# Antibody Fv substitutions at an interface with a PemK-like protein

Target, a PemK-like protein: MLISFLRKILGGPTEAPTRSGVSKKPAAPRPPAPQPRPPRHLPTRDRGRTIDYAPDLDGDADPGEIVWTWVPYEDDPSQGKDRPVLVVGRDGRTLLGLMLSSQSERDGQRNWLALGAGDWDRTQRPSWIRLDRVLEVDEDGIRREGAILDRDRFNRVAATLRSEYGWA

Starting Fv: VH: QVQLVQSGAEVKKPGSSVKVSCKASGYTSSLRDVSWVRQAPGQGLEWIGGIDAVYDKTNYNAKFQGRVTITVDKSTTTAYMELSSLRSEDTAVYFCARSRSFGSGALMVVWGQGTTVTVSS VL: DIQMTQSPSSLSASVGDRVTITCKASQSILSKLAWYQQKPGKAPKFLIYAAYPYLSGVPDRFSGSGSGTDFTLTISSLQPEDFATYFCQQPFDEPLTFGQGTKLEIK

Folding the sequences together gives this model.
Amino acid sequence: MLISFLRKILGGPTEAPTRSGVSKKPAAPRPPAPQPRPPRHLPTRDRGRTIDYAPDLDGDADPGEIVWTWVPYEDDPSQGKDRPVLVVGRDGRTLLGLMLSSQSERDGQRNWLALGAGDWDRTQRPSWIRLDRVLEVDEDGIRREGAILDRDRFNRVAATLRSEYGWA
Amino acid sequence: QVQLVQSGAEVKKPGSSVKVSCKASGYTSSLRDVSWVRQAPGQGLEWIGGIDAVYDKTNYNAKFQGRVTITVDKSTTTAYMELSSLRSEDTAVYFCARSRSFGSGALMVVWGQGTTVTVSS
Amino acid sequence: DIQMTQSPSSLSASVGDRVTITCKASQSILSKLAWYQQKPGKAPKFLIYAAYPYLSGVPDRFSGSGSGTDFTLTISSLQPEDFATYFCQQPFDEPLTFGQGTKLEIK
């Protein structure tokens, strides 16, 4: 067993040809680029933090920007949907966001707030934002559409996070 | 603050190629989205193409399709633009810009100093 | 392709003047428009996106407005350092396109 294992290691395919070039990689094929981790749902109350309007168009995504990412369904995470997400915070390279939906049956539901239309939707459909679940999103996994939620609407979201979900 | 430093001026003959480099410096921003723009003498700005280095997706202005290749080397934080089959009308200042992808478009928020490419016989 | 048409192509103004520059898109780009300032021999400098004040490095005298197809850059009180060429650009669809530029000169 051990001898057979050593022969496999020593005589196996030489992907590390070390040989050629070494701390700089040898002539082996370039590995594929790392893939971003899928977003993760959390109760908004459990992820509370300070929230301030701070969009920054020359840097990373910041609170007030609406971005797009694939969002897994909570009841079947192997499936999901591409959704707009309002950035409301960050923890290093992990964004905290609230997802948007254009489904009008959200109107009047307790955990959803009407936002109206904006630049995040090319068809200008009204949107609702989900307040009770926050998403942790890898910053490399977002697509930015250049949509900024105006300060007044952001302030309504922030006020609700502070008053109902324990944010500061 | 991120700065973009481009390679020096080049004089080229028609039919040859040029490869311009664009190195990011400053604190730890990665180069993800880079666009290339050129400006012929006395003219406006013309977008050449761009790259999203996370997904290795390039997009080129159809005017340059087949003649241009844009790449990013993440280990050196350096973007490259190679333009082949040069003509005299390719004489221009070539700029790189750190862009932010906005759907199928891009916003050019930080610009390199420019690289003058002169194509003459 | 989305064509961007600026007007005027050039204008002369004095320090302290209020200046407006317009940009028209050949189709709706919602409010997704960028403005750049370029001084002779220099790279363009990002100035404003949409009607949002770009928070760092942009003086309060610069403002953007408009949506759909018609956009305006306003300089409320012109300063000596504002004499430059201004370009609009749509970041909405590829290919990315720029206006022809507006050269702002001192009287």
């Amino acid at each position: 067993m051990l001898i057979s294992f050593l022969r496999k290691i020593l005589g196996g395919p030489t992907e590390a040809p070390t040989r050629s070039g070494v701390s700089k990689k040898p002539a082996a094929p370039r590995p594929p680029a790392p893939q971003p981790r899928p977003p993760r749902h959390l109760p908004t109350r459990d992820r509370g933090r300070t929230i301030d309007y701070a969009p920054d168009l020359d840097g990373d995504a910041d609170p007030g920007e609406i971005v797009w990412t694939w969002v897994p369904y909570e009841d079947d995470p192997s499936q999901g949907k591409d959704r707009p997400v309002l950035v409301v915070g960050r923890d290093g390279r992990t964004l905290l966001g609230l997802m948007l939906s254009s489904q009008s049956e959200r109107d009047g539901q307790r955990n959803w707030l009407a936002l109206g239309a904006g630049d995040w939707d090319r068809t200008q459909r009204p949107s609702w934002i989900r307040l009770d679940r926050v998403l942790e999103v890898d910053e490399d996994g977002i697509r930015r559409e250049g949509a900024i939620l105006d300060r007044d609407r952001f302030n309504r979201v922030a006020a609700t996070l502070r008053s109902e979900y324990g944010w500061a | 603050q991120v700065q973009l430093v481009q390679s020096g001026a080049e004089v080229k003959k028609p039919g040859s190629s040029v490869k311009v480099s664009c190195k990011a410096s400053g604190y730890t921003s990665s180069l993800r989205d880079v666009s290339w723009v050129r400006q012929a003498p006395g003219q406006g700005l013309e977008w050449i193409g761009g790259i999203d280095a996370v997904y290795d997706k390039t997009n080129y202005n159809a005017k340059f399709q087949g003649r241009v290749t844009i790449t990013v080397d993440k280990s050196t934080t350096t973007a490259y633009m190679e333009l082949s089959s040069l003509r005299s009308e390719d004489t221009a200042v070539y700029f790189c810009a750190r862009s932010r992808s906005f759907g199928s478009g891009a916003l050019m928020v930080v610009w390199g100093q420019g690289t003058t490419v002169t194509v003459s016989s | 392709d989305i064509q961007m048409t600026q007007s005027p192509s050039s204008l002369s103004a004095s320090v302290g003047d209020r200046v407006t520059i317009t940009c028209k898109a050949s189709q709706s780009i919602l409010s997704k428009l960028a403005w750049y300032q370029q001084k002779p021999g220099k790279a363009p400098k990002f100035l404003i996106y949409a009607a949002y004040p770009y928070l760092s490095g942009v003086p309060d005298r610069f403002s953007g407005s408009g949506s759909g197809t018609d956009f305006t850059l306003t300089i409320s009180s012109l300063q000596p350092e504002d004499f430059a060429t201004y370009f609009c650009q749509q970041p909405f669809d590829e290919p990315l396109t720029f206006g022809q530029g507006t050269k702002l000169e001192i009287k």

## The binding site

The site consists mostly of target loops, including stretches around Leu57, Asp119 to Gln124 and Asp140 to Ile148. In the starting design, heavy-chain CDR-H3 pairs with the backbone of target Arg144, and heavy-chain Arg100 forms a salt bridge with target Glu65. Light-chain CDR-L1 faces target Asp119, CDR-L3 faces target Arg122, and the CDR-L2 region lies against target Leu57, Gly146 and Ile148.

All structures and changes in binding are computed, and none has been confirmed by measurement. Each variant is built on and compared with the reference, the best design up to that point. Residues are numbered sequentially along each chain, not by an antibody scheme.

## CDR-L1 and the Asp119 loop

Light-chain L30I is predicted to impair binding. Light-chain Leu30 only grazes target Asp119, Arg122 and Gln124, yet the isoleucine variant cannot be placed reliably on the target. Branching closer to the backbone may suit this loop poorly, but such faint contacts do not establish a cause.

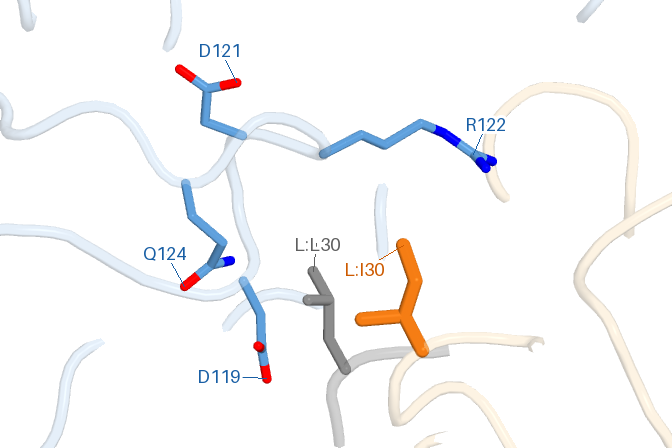
Light-chain L30I, with the old side chain in gray, the new one in orange, and target Asp119, Asp121, Arg122 and Gln124 in blue. These views use one predicted model apiece and draw its polar contacts as dashes; the description keeps to bonds found in a majority of the models.

With light-chain S31K, predicted binding is weaker. The serine hydrogen-bonds to target Asp119, whereas the lysine variant has no dependable binding geometry. A positive charge might seem a good match for aspartate, but lysine is probably too long to replace a short polar contact.

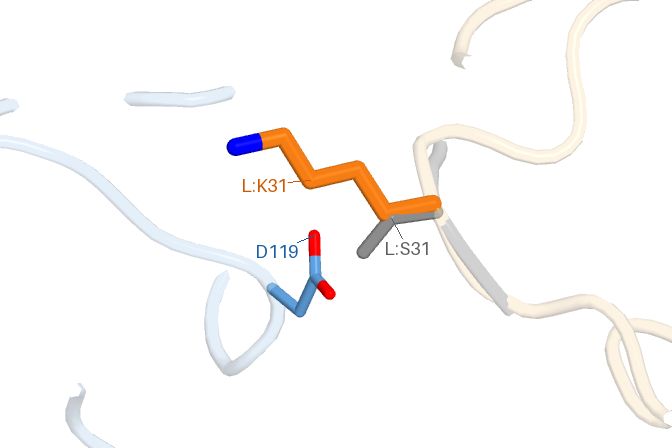
Light-chain S31K beside target Asp119, with the variant laid onto the earlier design's pose.

## CDR-L2 and the neighboring loops

Light-chain L55K comes out ahead in the prediction and becomes the reference. The leucine makes only marginal contact with target Pro55, and the lysine finds no consistent partner as the Fv shifts. A positive charge may suit the region around target Asp56 and Asp58, although no direct contact explains the gain.

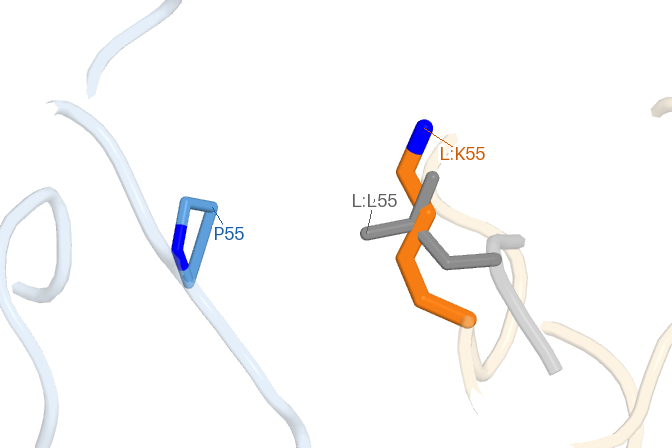
Light-chain L55K near target Pro55.

The light-chain L30G variant is expected to be a much weaker binder. In the new reference, light-chain Leu30 rests against target Arg122 and Gln124; with glycine, the Fv's placement is uncertain. Glycine removes that packing surface and loosens the backbone. Together with the isoleucine result, this suggests that leucine's particular shape matters.

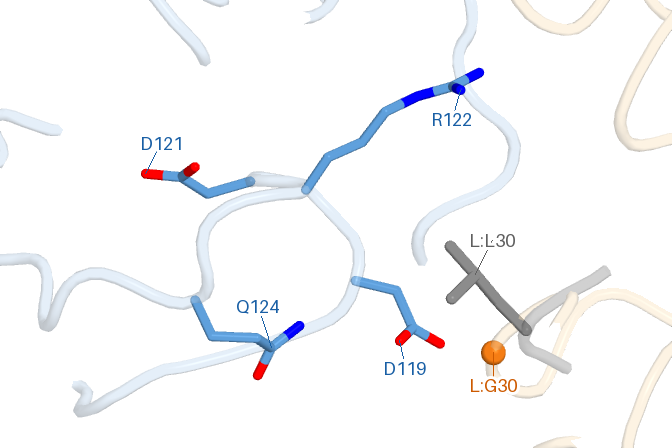
Light-chain L30G with target Asp119, Asp121, Arg122 and Gln124.

Light-chain S31K/Y52I is computed to be strongly unfavorable. The reference has a backbone hydrogen bond from light-chain Ser31 to target Asp119, and light-chain Tyr52 lies against target Ile148. The variant yields no reliable complex. The lysine is a plausible cause given its earlier result, but the pair does not separate the two effects.

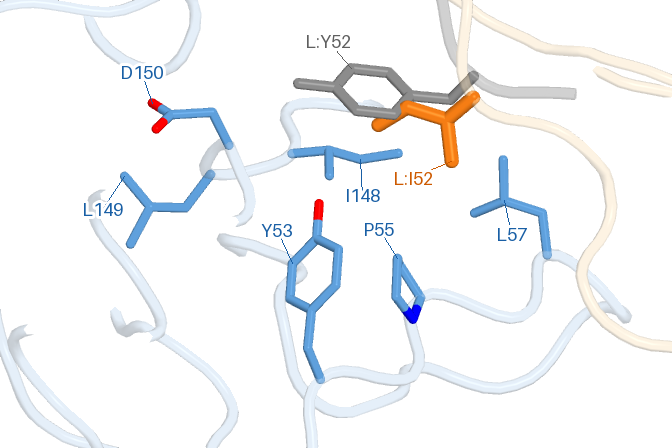
Light-chain Y52I with target residues including Tyr53, Leu57 and Ile148.

Heavy-chain S104H/light-chain S31A falls far behind in the prediction. Heavy-chain Ser104 just brushes target Arg122, while light-chain Ser31 bonds to target Asp119 through its backbone. The variant's contacts cannot be assigned with confidence. Alanine could in principle keep a backbone bond, so the penalty may reflect the missing hydroxyl, the bulkier histidine or both.

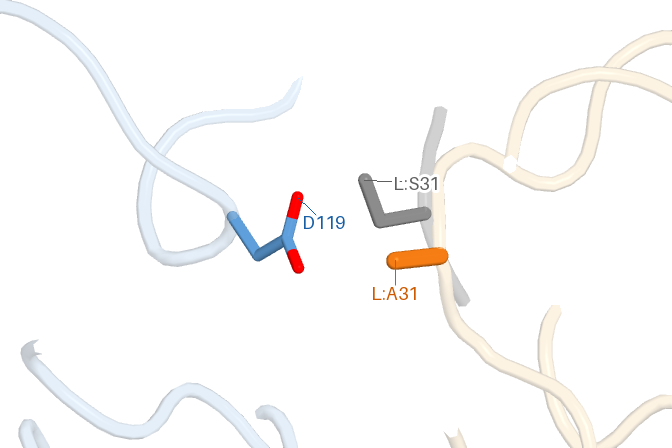
Light-chain S31A beside target Asp119.

For light-chain Y49V/D93G, predicted binding is much weaker. Light-chain Tyr49, a framework residue, covers target Leu57 and Gly146, and light-chain Asp93 forms a salt bridge with target Arg122. No trustworthy pose emerges for the variant. Valine lacks the ring's reach and glycine has no charge, so either loss could be responsible.

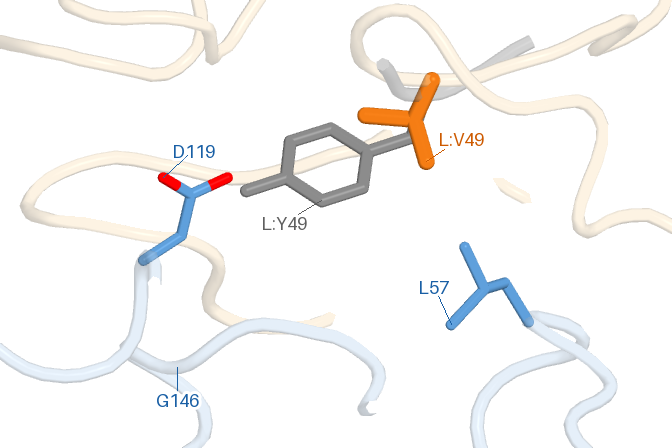
Light-chain Y49V with target Leu57, Asp119 and Gly146.

Light-chain S31K, now alone on the reference carrying L55K, is predicted to impair binding severely. The serine's backbone bond to target Asp119 gives way to an uncertain pose. Lysine here is thus sufficient for a large penalty without any change at light-chain Tyr52.

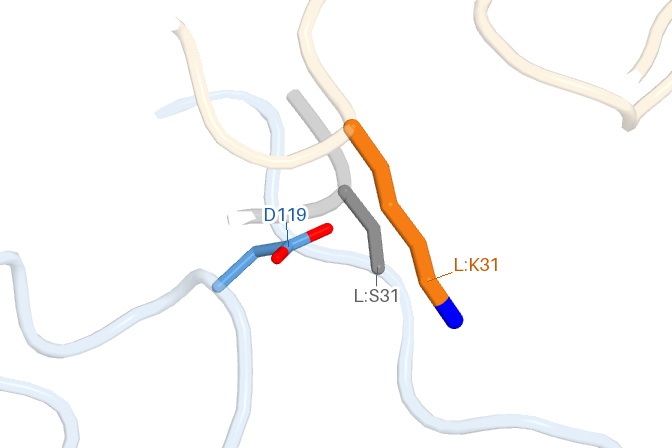
Light-chain S31K next to target Asp119.

## The Leu57 and Ile148 surface

Light-chain Y54S is predicted to improve binding and is carried forward. The tyrosine leans on target Leu57 and Asp58, whereas the serine hydrogen-bonds to Asp58. The Fv repositions, and light-chain Lys55 now bonds to the backbone of target Pro55 and contacts target Asp56. A small hydroxyl side chain appears to let CDR-L2 settle against this acidic loop.

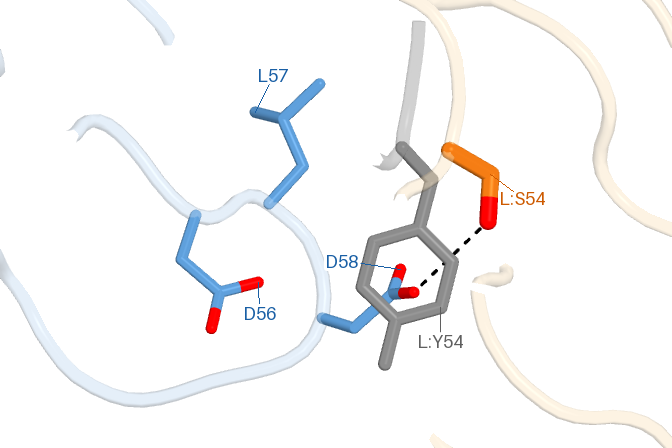
Light-chain Y54S with target Asp56, Leu57 and Asp58.

Light-chain Y52I on its own leaves predicted binding about the same and is not retained. The tyrosine contacts target Ile148, and the isoleucine reaches both Ile148 and Leu57 of the target. Meanwhile the pose moves, and light-chain Lys55 loses its bond to target Pro55. These changes may offset each other, and hydrophobic contact seems adequate here without a ring.

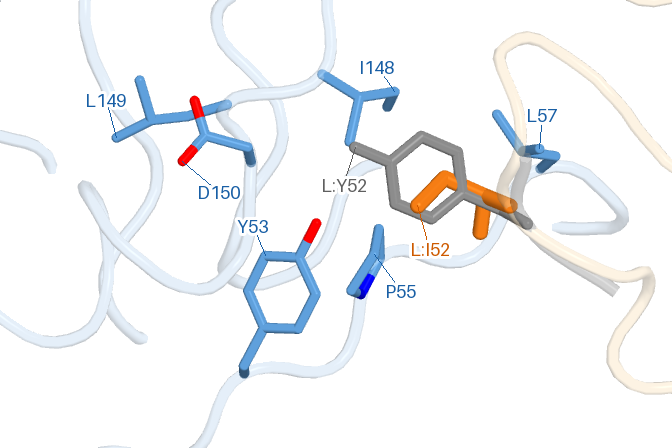
Light-chain Y52I among target Tyr53, Pro55, Leu57 and Ile148 to Asp150.

## The heavy chain and the Arg122 region

Heavy-chain S104E/light-chain F92Y comes out level in the prediction, so the reference stands. The heavy-chain serine's glancing contact with target Arg122 is replaced, in a shifted pose, by glutamate lying against target Ala27 without a salt bridge. Light-chain Tyr92 keeps phenylalanine's packing and backbone bond to target Arg122, suggesting that its hydroxyl adds little. Light-chain Lys32 also comes near the like charge of that arginine.

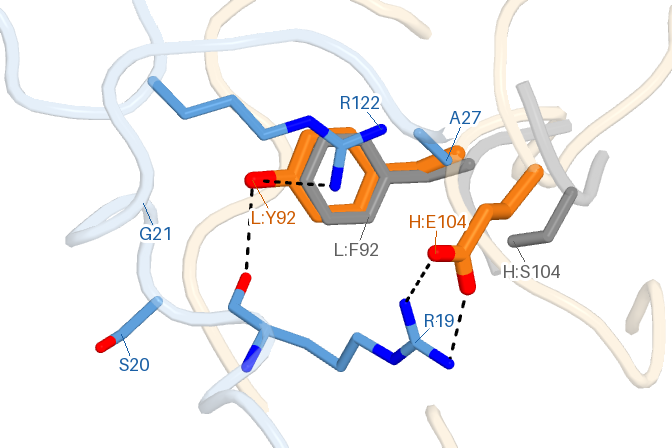
Heavy-chain S104E/light-chain F92Y with target residues including Arg19, Ala27 and Arg122, the old binder laid onto the new pose.

Heavy-chain R98H is computed to be roughly neutral and is not adopted. Although the pose changes, neither arginine nor histidine holds a lasting contact with the target, which probably explains the tolerance.

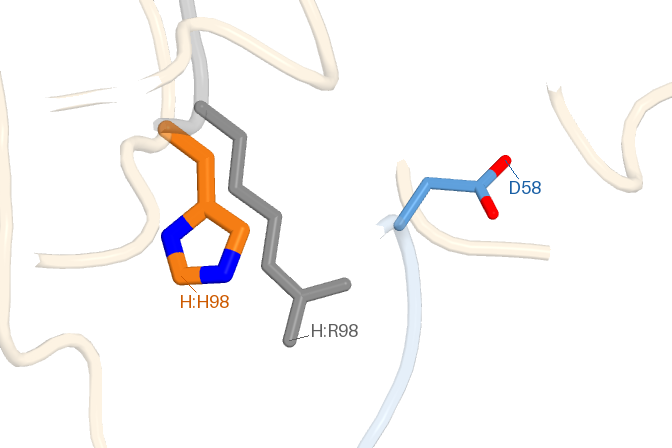
Heavy-chain R98H with target Asp58.

With heavy-chain D33Y/S104E, predicted binding is much stronger, and this variant becomes the reference. Heavy-chain Asp33 has no stable target contact, and the tyrosine only skims target Ile142. Heavy-chain Glu104 replaces the serine's faint contact with salt bridges to target Arg19 and Arg122, though it also sits against the like-charged target Glu145.

The surrounding interface rearranges as well. Heavy-chain Arg32 gains a hydrogen bond to the backbone of target Asp140, and heavy-chain Ser101 contacts target Arg144 and bonds to its backbone. Heavy-chain Gly103 loses its own bond to that backbone, and heavy-chain Phe102 leaves target Glu145 and Gly146. The salt bridges plausibly contribute, but the same glutamate brings no gain alongside light-chain F92Y. Heavy-chain Tyr33 may favor a pose in which they can form; neither substitution is tested alone.

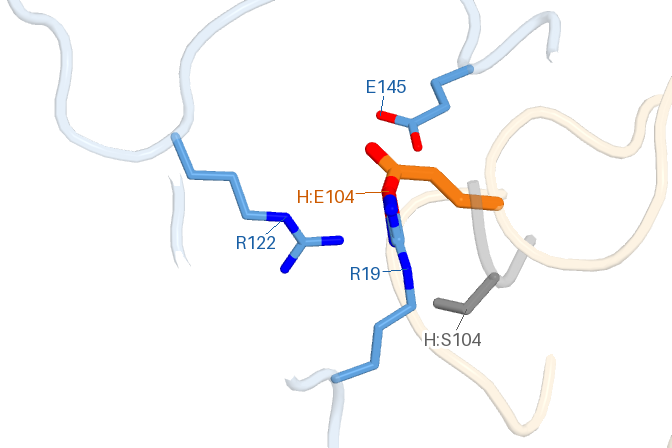
Heavy-chain S104E with target Arg19, Arg122 and Glu145, the old binder laid onto the new pose.

## CDR-L1 and CDR-L3

Light-chain S31D/E94Y is expected to be a far weaker binder and is set aside. Light-chain Ser31 hydrogen-bonds to target Asp119, while the aspartate puts a negative charge beside it. Light-chain Glu94 touches target Val22, but the tyrosine has no regular partner. Charge repulsion is a likely contributor, although the lost packing may also matter.

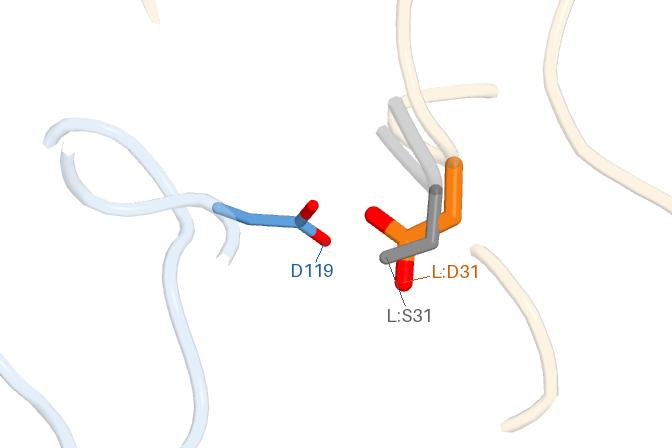
Light-chain S31D beside target Asp119.

## The interface as a whole

The highest-ranked design combines heavy-chain D33Y/S104E with light-chain Y54S/L55K. Its interface is modelled with confidence, and its predicted binding is much stronger than that of the starting Fv.

Its sequence: VH: QVQLVQSGAEVKKPGSSVKVSCKASGYTSSLRYVSWVRQAPGQGLEWIGGIDAVYDKTNYNAKFQGRVTITVDKSTTTAYMELSSLRSEDTAVYFCARSRSFGEGALMVVWGQGTTVTVSS VL: DIQMTQSPSSLSASVGDRVTITCKASQSILSKLAWYQQKPGKAPKFLIYAAYPSKSGVPDRFSGSGSGTDFTLTISSLQPEDFATYFCQQPFDEPLTFGQGTKLEIK

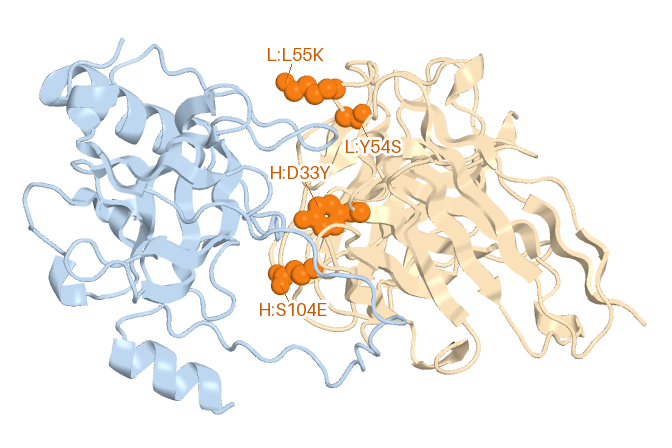
The whole final complex, with the target in pale blue, the Fv in pale orange and side chains that differ from the start as orange spheres.

The predictions favor acidic partners for target Arg19 and Arg122. Light-chain Asp93 pairs with the latter, and heavy-chain Glu104, accompanied by heavy-chain Tyr33, reaches both. An aromatic residue at light-chain position 92 also lies against target Arg122. Elsewhere, heavy-chain Arg100 supplies a positive charge for target Glu65, and heavy-chain Arg32 and Ser101 hydrogen-bond to the target backbone.

Around target Leu57 and Ile148, the favored design provides hydrophobic cover through light-chain Phe46, Tyr49 and Tyr52, with isoleucine tolerated at position 52. Beside target Asp56 and Asp58, the predictions prefer a small hydrogen-bonding serine at light-chain position 54 and lysine at 55.

At the target's Asp119 loop, they favor keeping light-chain Leu30 for packing and Ser31 as a small polar partner, next to the backbone-binding light-chain Lys32. They argue against isoleucine or glycine at light-chain position 30, against lysine and probably aspartate at 31, and against removing the light-chain Tyr49 ring and Asp93 charge together.